# Minibinder design against RimM

The target is ribosome maturation factor RimM from a Bdellovibrionales bacterium.

Target sequence: MTTDGFIELGVVVKPHGFKGSFLVRSSAGEQSALRYIKNIYVGSSSSDAQPLSVTEAAWMPKGWKVSVNEIESEDAVDSIKGQSLFALRTDLQEPEANEFYVEDIVGLPVWDCDASRPIGNLMGVEPVSDRSIGGDRWWIRTQTGKEVAIPANARYVEEVNTKQGYIRLRNVGELC

Starting binder: SMEEKIDEQLEKIYKEENLSEEEKERLRKVAYLILEYYPEQFEEMLNYYKNDPKNLKRMIEMMYREALKKYGLPEQ

Predicted structure:
Amino acid sequence: MTTDGFIELGVVVKPHGFKGSFLVRSSAGEQSALRYIKNIYVGSSSSDAQPLSVTEAAWMPKGWKVSVNEIESEDAVDSIKGQSLFALRTDLQEPEANEFYVEDIVGLPVWDCDASRPIGNLMGVEPVSDRSIGGDRWWIRTQTGKEVAIPANARYVEEVNTKQGYIRLRNVGELC
Amino acid sequence: SMEEKIDEQLEKIYKEENLSEEEKERLRKVAYLILEYYPEQFEEMLNYYKNDPKNLKRMIEMMYREALKKYGLPEQ
Repeated sequence: MTTDGFIELGVVVKPHGFKGSFLVRSSAGEQSALRYIKNIYVGSSSSDAQPLSVTEAAWMPKGWKVSVNEIESEDAVDSIKGQSLFALRTDLQEPEANEFYVEDIVGLPVWDCDASRPIGNLMGVEPVSDRSIGGDRWWIRTQTGKEVAIPANARYVEEVNTKQGYIRLRNVGELC
Repeated sequence: SMEEKIDEQLEKIYKEENLSEEEKERLRKVAYLILEYYPEQFEEMLNYYKNDPKNLKRMIEMMYREALKKYGLPEQ
């Protein structure tokens, strides 16, 4: 669980180029808040993090290429290498249209819309490198103790409601 | 009885969620409505979530919404 007020976006890996851009590894991948956020914080922990103003963020196969006003050289990036990036939760967009963080959905109860009965709980999300193959793999622990993999796309995911704390699935009989 | 099972599980939720007396009364009404429309599914849910009162409450609320839509019931 993240601290109140902050969520971790990723880790600074290395410089990218000579002008202070840097590569960030994020568990949220392309769906990271890095795609839209303007204010981030860098530090060893959220309690000692220092503010940065994002000027560019671009998704790449190796991670996020990030540029900020405060860092303009490769040497300056070396000083933050290995540190974490954070965002204020109040700076995050409201989750609509299927936007959510993995940490907010792991553990939630899962409902089968077609059968009108509970399935179990979401145990984890396995990211996939090829998004054309139907989305990340969601692992559900069923009421019988089995684990079932669900492709997290619109065919199978009817609703993710992080405010009320549940997941509704459809068409899951195809996968058992 | 099933009513005894429901009330026992509700007490776990009350302790976990710090509910007001009004919220407790509402949740109990909702739970008994679910028993009427989804008796077997509710029993499965009570057994599965018996040690997870937070998720039990979440599923009760979700089942209630499903029942409202499916059976045209008045909102509690």

All structures and effects described here come from computational prediction, and no binding has been measured.

## E44N

E44N comes out behind the starting sequence in the prediction. In binder helix 3, E44 forms a salt bridge with target R117, whereas the shorter, neutral asparagine finds no lasting partner. Losing the charge pair plausibly explains the cost in this background.

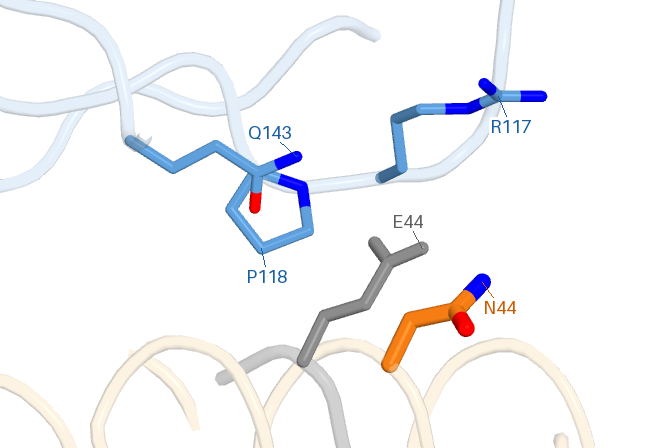
E44N beside target R117, P118 and Q143, with the old side chain gray, the new one orange and target residues blue, as in all close-ups. Each close-up shows one of several predicted models, with close polar atoms joined by dashes; the text goes by what most predictions agree on, which may be fewer bonds.

## Y49V/R65K

Y49V/R65K is predicted to impair binding severely. In the parent sequence, Y49 of helix 3 lies against target P109 and hydrogen bonds to the G120 backbone, while R65 of helix 4 hydrogen bonds to target Q164 and Y166. The variant has no reliable placement on the target. Valine has neither tyrosine's reach nor its hydroxyl, but either change could be responsible.

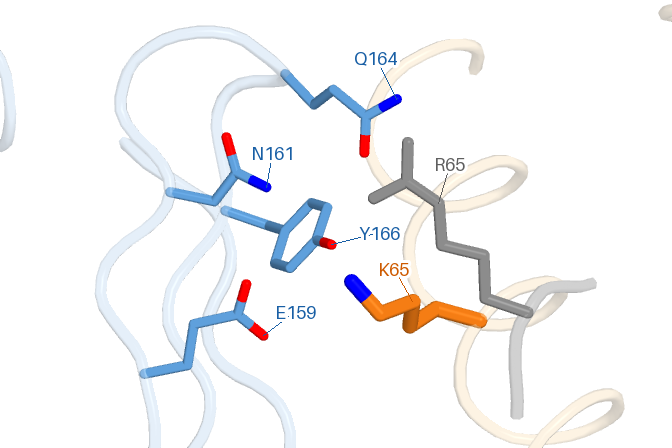
R65K with target E159, N161, Q164 and Y166.

## Y48V/E66R

Y48V/E66R leaves predicted binding about level, so the parent sequence stays. In helix 3, Y48 touches target G120, T142 and Q143 and hydrogen bonds to N121; valine keeps Q143 and picks up P118. In helix 4, E66R replaces a salt bridge to target R168 with neighboring positive charges. That looks unfavorable, and the contacts do not show whether V48 compensates or the bridge matters little.

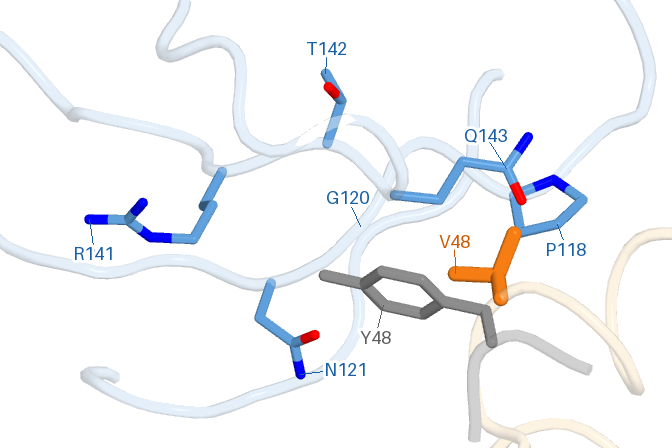
Y48V among target P118, G120, N121, T142 and Q143.

## E66F

E66F is expected to hurt binding. The glutamate rests on target W111 and pairs with R168, while phenylalanine only leans against R168. Since the variant with R66 also lacks the salt bridge yet holds level, a poor fit of the bulky ring may contribute.

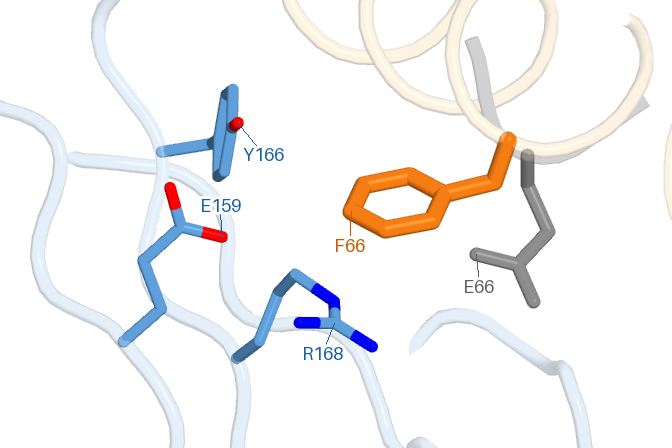
E66F near target E159, Y166 and R168, with the old binder overlaid on the new pose.

## M59F/R65K

The prediction puts M59F/R65K behind the parent sequence. M59 of helix 4 sits on a hydrophobic patch of target P109, W111 and P118, and phenylalanine adds V110. K65 keeps the hydrogen bond to target Y166 and trades Q164 for a salt bridge with E159. However, binder Y49 and N55 both lose their packing against target P109, perhaps because the rigid ring displaces its neighbors. Neither change is tested alone.

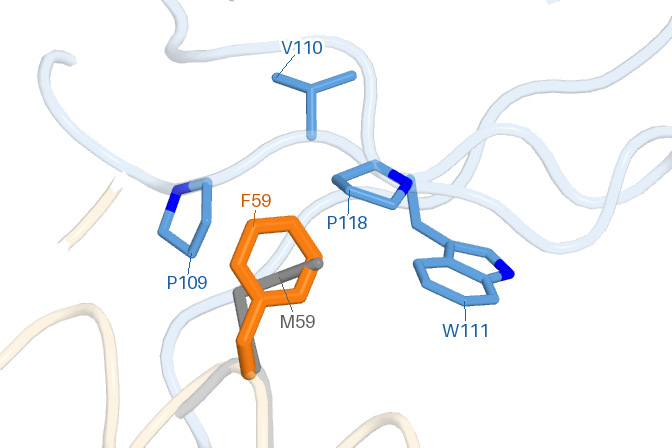
M59F against target P109, V110, W111 and P118.

## E44K/N55D/R58E/E66R

E44K/N55D/R58E/E66R comes out far behind in the prediction, with no dependable binding pose. The changes at 44 and 66 put positive charges where acids paired with target R117 and R168. In helix 4, N55 had hydrogen bonded to the target's G107 backbone, and R58 had rested on P109 and G165. Charge repulsion may contribute, but the effects cannot be separated.

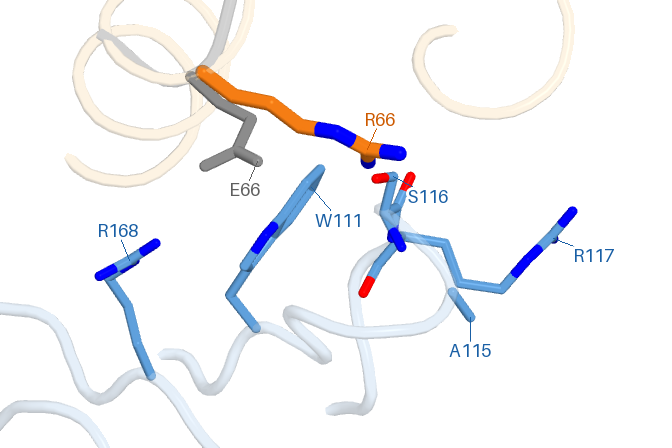
E66R near target W111, R117 and R168, with the variant overlaid on the parent's pose.

## E44N/E66D

E44N/E66D is predicted to improve binding and becomes the parent sequence. N44 gives up the salt bridge to target R117, but here it hydrogen bonds to Q143. The shorter D66 retains the R168 salt bridge and W111 packing, and adds a hydrogen bond to W111. Binder Y49 also replaces Y48 as the partner of target N121. Because E44N alone is unfavorable, the gain probably comes from D66 or from the combination.

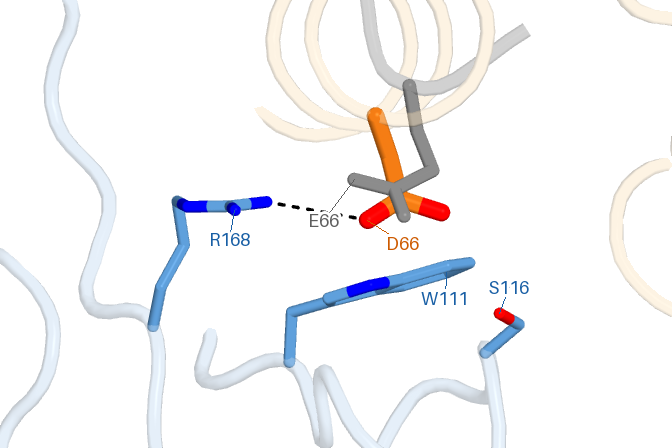
E66D with target W111, S116 and R168.

## E61D/M62F

E61D/M62F is expected to hurt binding badly, and the model cannot place the variant with confidence. Both positions lie in helix 4. E61 only grazes target Q164 and Y166, whereas M62 nestles against W111, Y166 and R168. Replacing that flexible methionine with a rigid ring is the likelier cause, although it is not isolated.

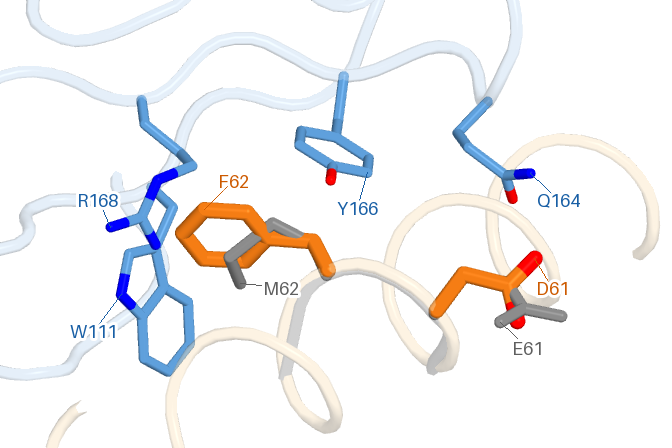
M62F and E61D by target W111, Q164, Y166 and R168, with the variant overlaid on the parent's pose.

## Y49P/R65K/D66L/K69L

Y49P/R65K/D66L/K69L falls far behind in the prediction. The parent's links from Y49, R65 and D66 to target N121, E159, W111 and R168 disappear, as does K69's marginal contact with R168. The binder docks differently, with K65 on target L88, L66 on F6 and Y41, and L69 on G5. P49 makes no stable contact, and proline may also distort helix 3.

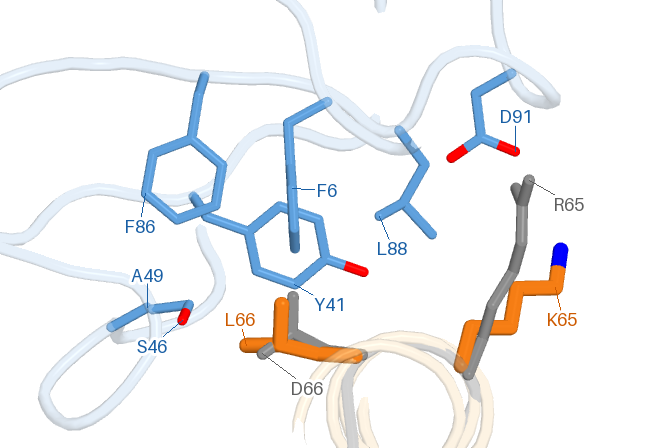
D66L and R65K near target F6, Y41 and L88, with the old binder overlaid on the new pose.

## Y38T/R65L

Y38T/R65L is predicted to impair binding. Y38, in a binder loop, brushes target S116, and threonine loses that contact. Leucine at 65 lies against target Y166 but cannot keep arginine's salt bridge with E159. Binder Q41 and N44 also lose contacts with target R117, P118 and Q143, so the cost could arise at either site.

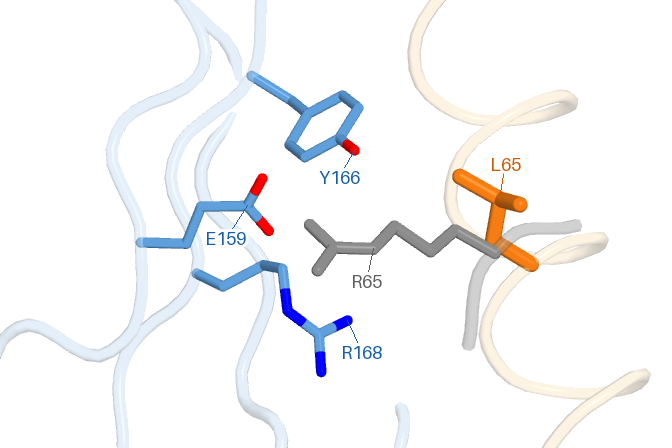
R65L beside target E159, Y166 and R168.

## N55Q/M59L/M63Q/D66W

A large loss of binding is predicted for N55Q/M59L/M63Q/D66W, which yields no trustworthy pose. In the parent sequence, N55 only skims the target, but M59, M63 and D66 all contact target W111 from helix 4. Introducing a branched side chain, a polar one and a bulky ring together probably spoils that fit, and D66W also removes the acid facing target R168.

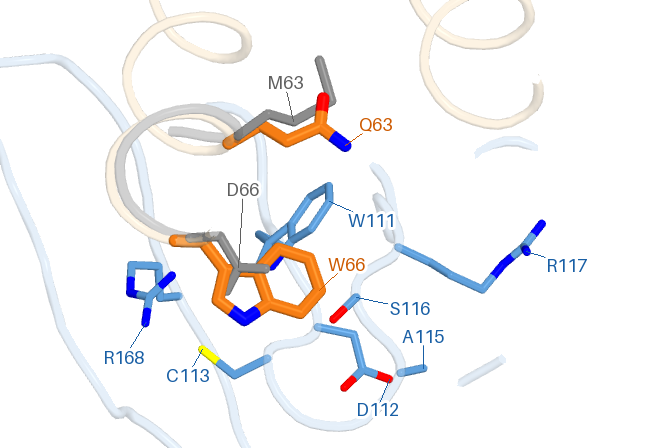
D66W and M63Q around target W111, R117 and R168, with the variant overlaid on the parent's pose.

## M45V

M45V comes out ahead in the prediction and is carried forward. Both methionine and valine at this helix 3 position pack against target P118, and binder R65 gains a contact with target Y166. The compact valine may let the helices seat better, though the contacts do little to explain the gain.

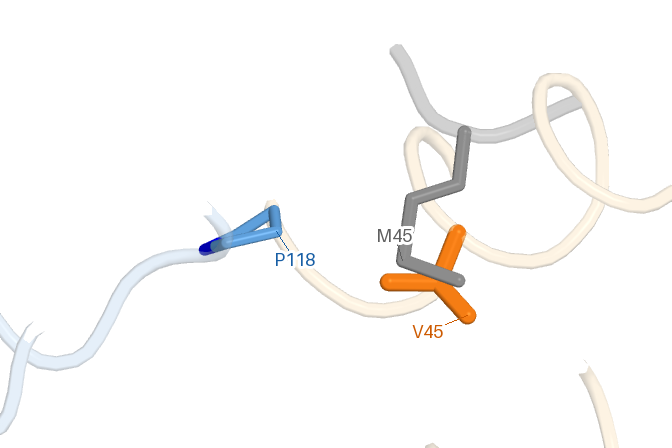
M45V against target P118.

## E61M/R65Q

E61M/R65Q makes no clear difference to predicted binding and is not kept. M61 remains at the fringe of target Q164 and Y166. Q65 has only glancing contact with the same residues and loses the salt bridge to E159, but it also removes a positive charge near target R168. Those effects may offset each other, and the bridge appears dispensable here.

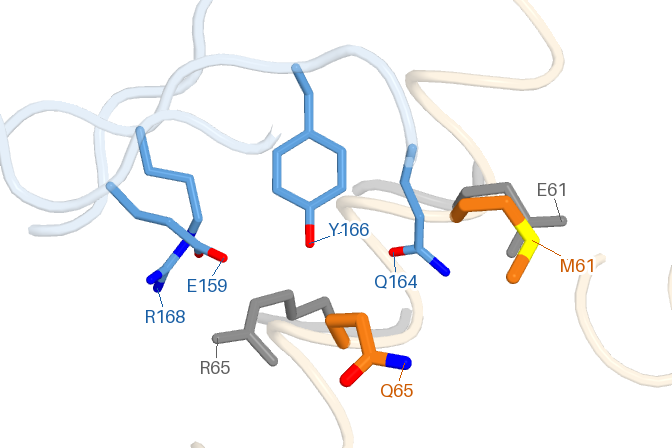
R65Q and E61M near target E159, Q164, Y166 and R168.

## Y38K

Y38K is expected to hurt binding. The loop tyrosine now packs against target S116, while lysine makes no persistent contact. The binder shifts, breaking the hydrogen bonds from Q41 to the target's S116 backbone and from N44 to target Q143. Together with the T38 variant, this suggests that the ring helps position the nearby helix 3.

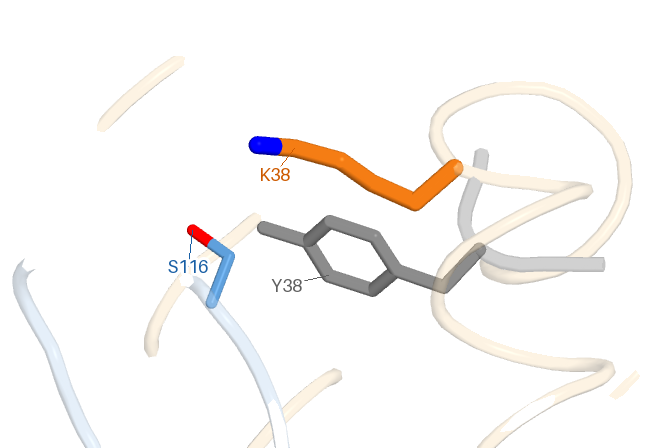
Y38K next to target S116.

## Y48T/Y49W/E61F/A67L

Y48T/Y49W/E61F/A67L is predicted to improve binding, making it the new parent sequence. Y48 had rested on target Q143; threonine hydrogen bonds to it and touches P118. W49 keeps the hydrogen bond to target N121 and spreads its larger ring over P109, P118 and G120. The pose shifts, bringing binder V45 onto target W111 and moving N44 from Q143 to P118.

F61 and L67 in helix 4 make no consistent target contact. The small and large pairing at 48 and 49 is thus the likeliest source of the gain, though no change is isolated.

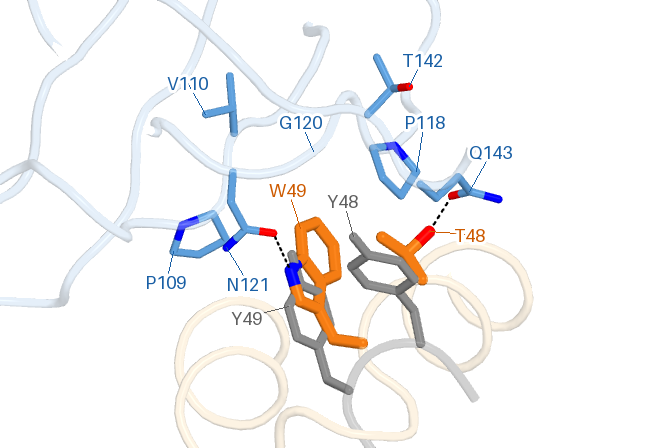
Y49W and Y48T with target P109, P118, G120, N121 and Q143.

## W49E

W49E comes out far behind in the prediction. Glutamate loses all of the tryptophan's contacts with target P109, P118, G120 and N121, and the binder shifts, pulling V45 off target W111. A charged side chain seems poorly suited to this largely nonpolar surface. The valine and proline variants at 49 also fit a need for a broad ring.

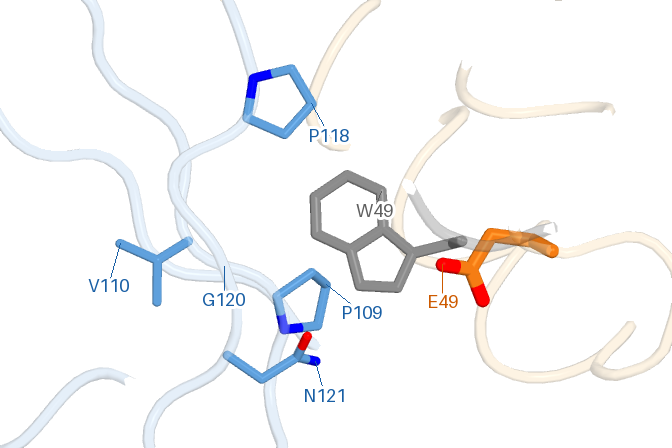
W49E by target P109, V110, P118, G120 and N121.

## Final design

The best design carries E44N/M45V/Y48T/Y49W/E61F/E66D/A67L. It comes out far ahead of the starting binder in the prediction, with a confidently modelled interface.

Final binder: SMEEKIDEQLEKIYKEENLSEEEKERLRKVAYLILEYYPEQFENVLNTWKNDPKNLKRMIFMMYRDLLKKYGLPEQ

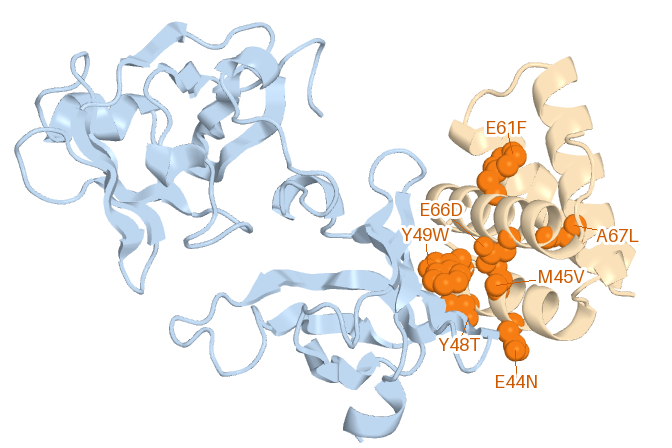
The final complex, with the target pale blue, the binder pale orange and side chains that differ from the start as orange spheres.

## What the predictions favor

The predictions favor nonpolar cover from binder helices 3 and 4 over target P109, W111 and P118. Binder position 49 suits a large aromatic that can also hydrogen bond to target N121, and position 45 does better with valine than methionine. The best design retains flexible methionines at 59 and 62, although alternatives are tested only in combination.

Around this core, the favored arrangement has binder T48 hydrogen bonding to target Q143, N55 to the G107 backbone, and a short acid at 66 facing R168. Binder R65 pairs with target E159, but glutamine is tolerated there alongside M61. The value of N44 depends on its background.

Changes to avoid are an acid at binder position 49, lysine in place of Y38, and phenylalanine at 66. Variants with small residues at 49, phenylalanine at 59 or 62, or several charge reversals also fare poorly, though those effects are not isolated.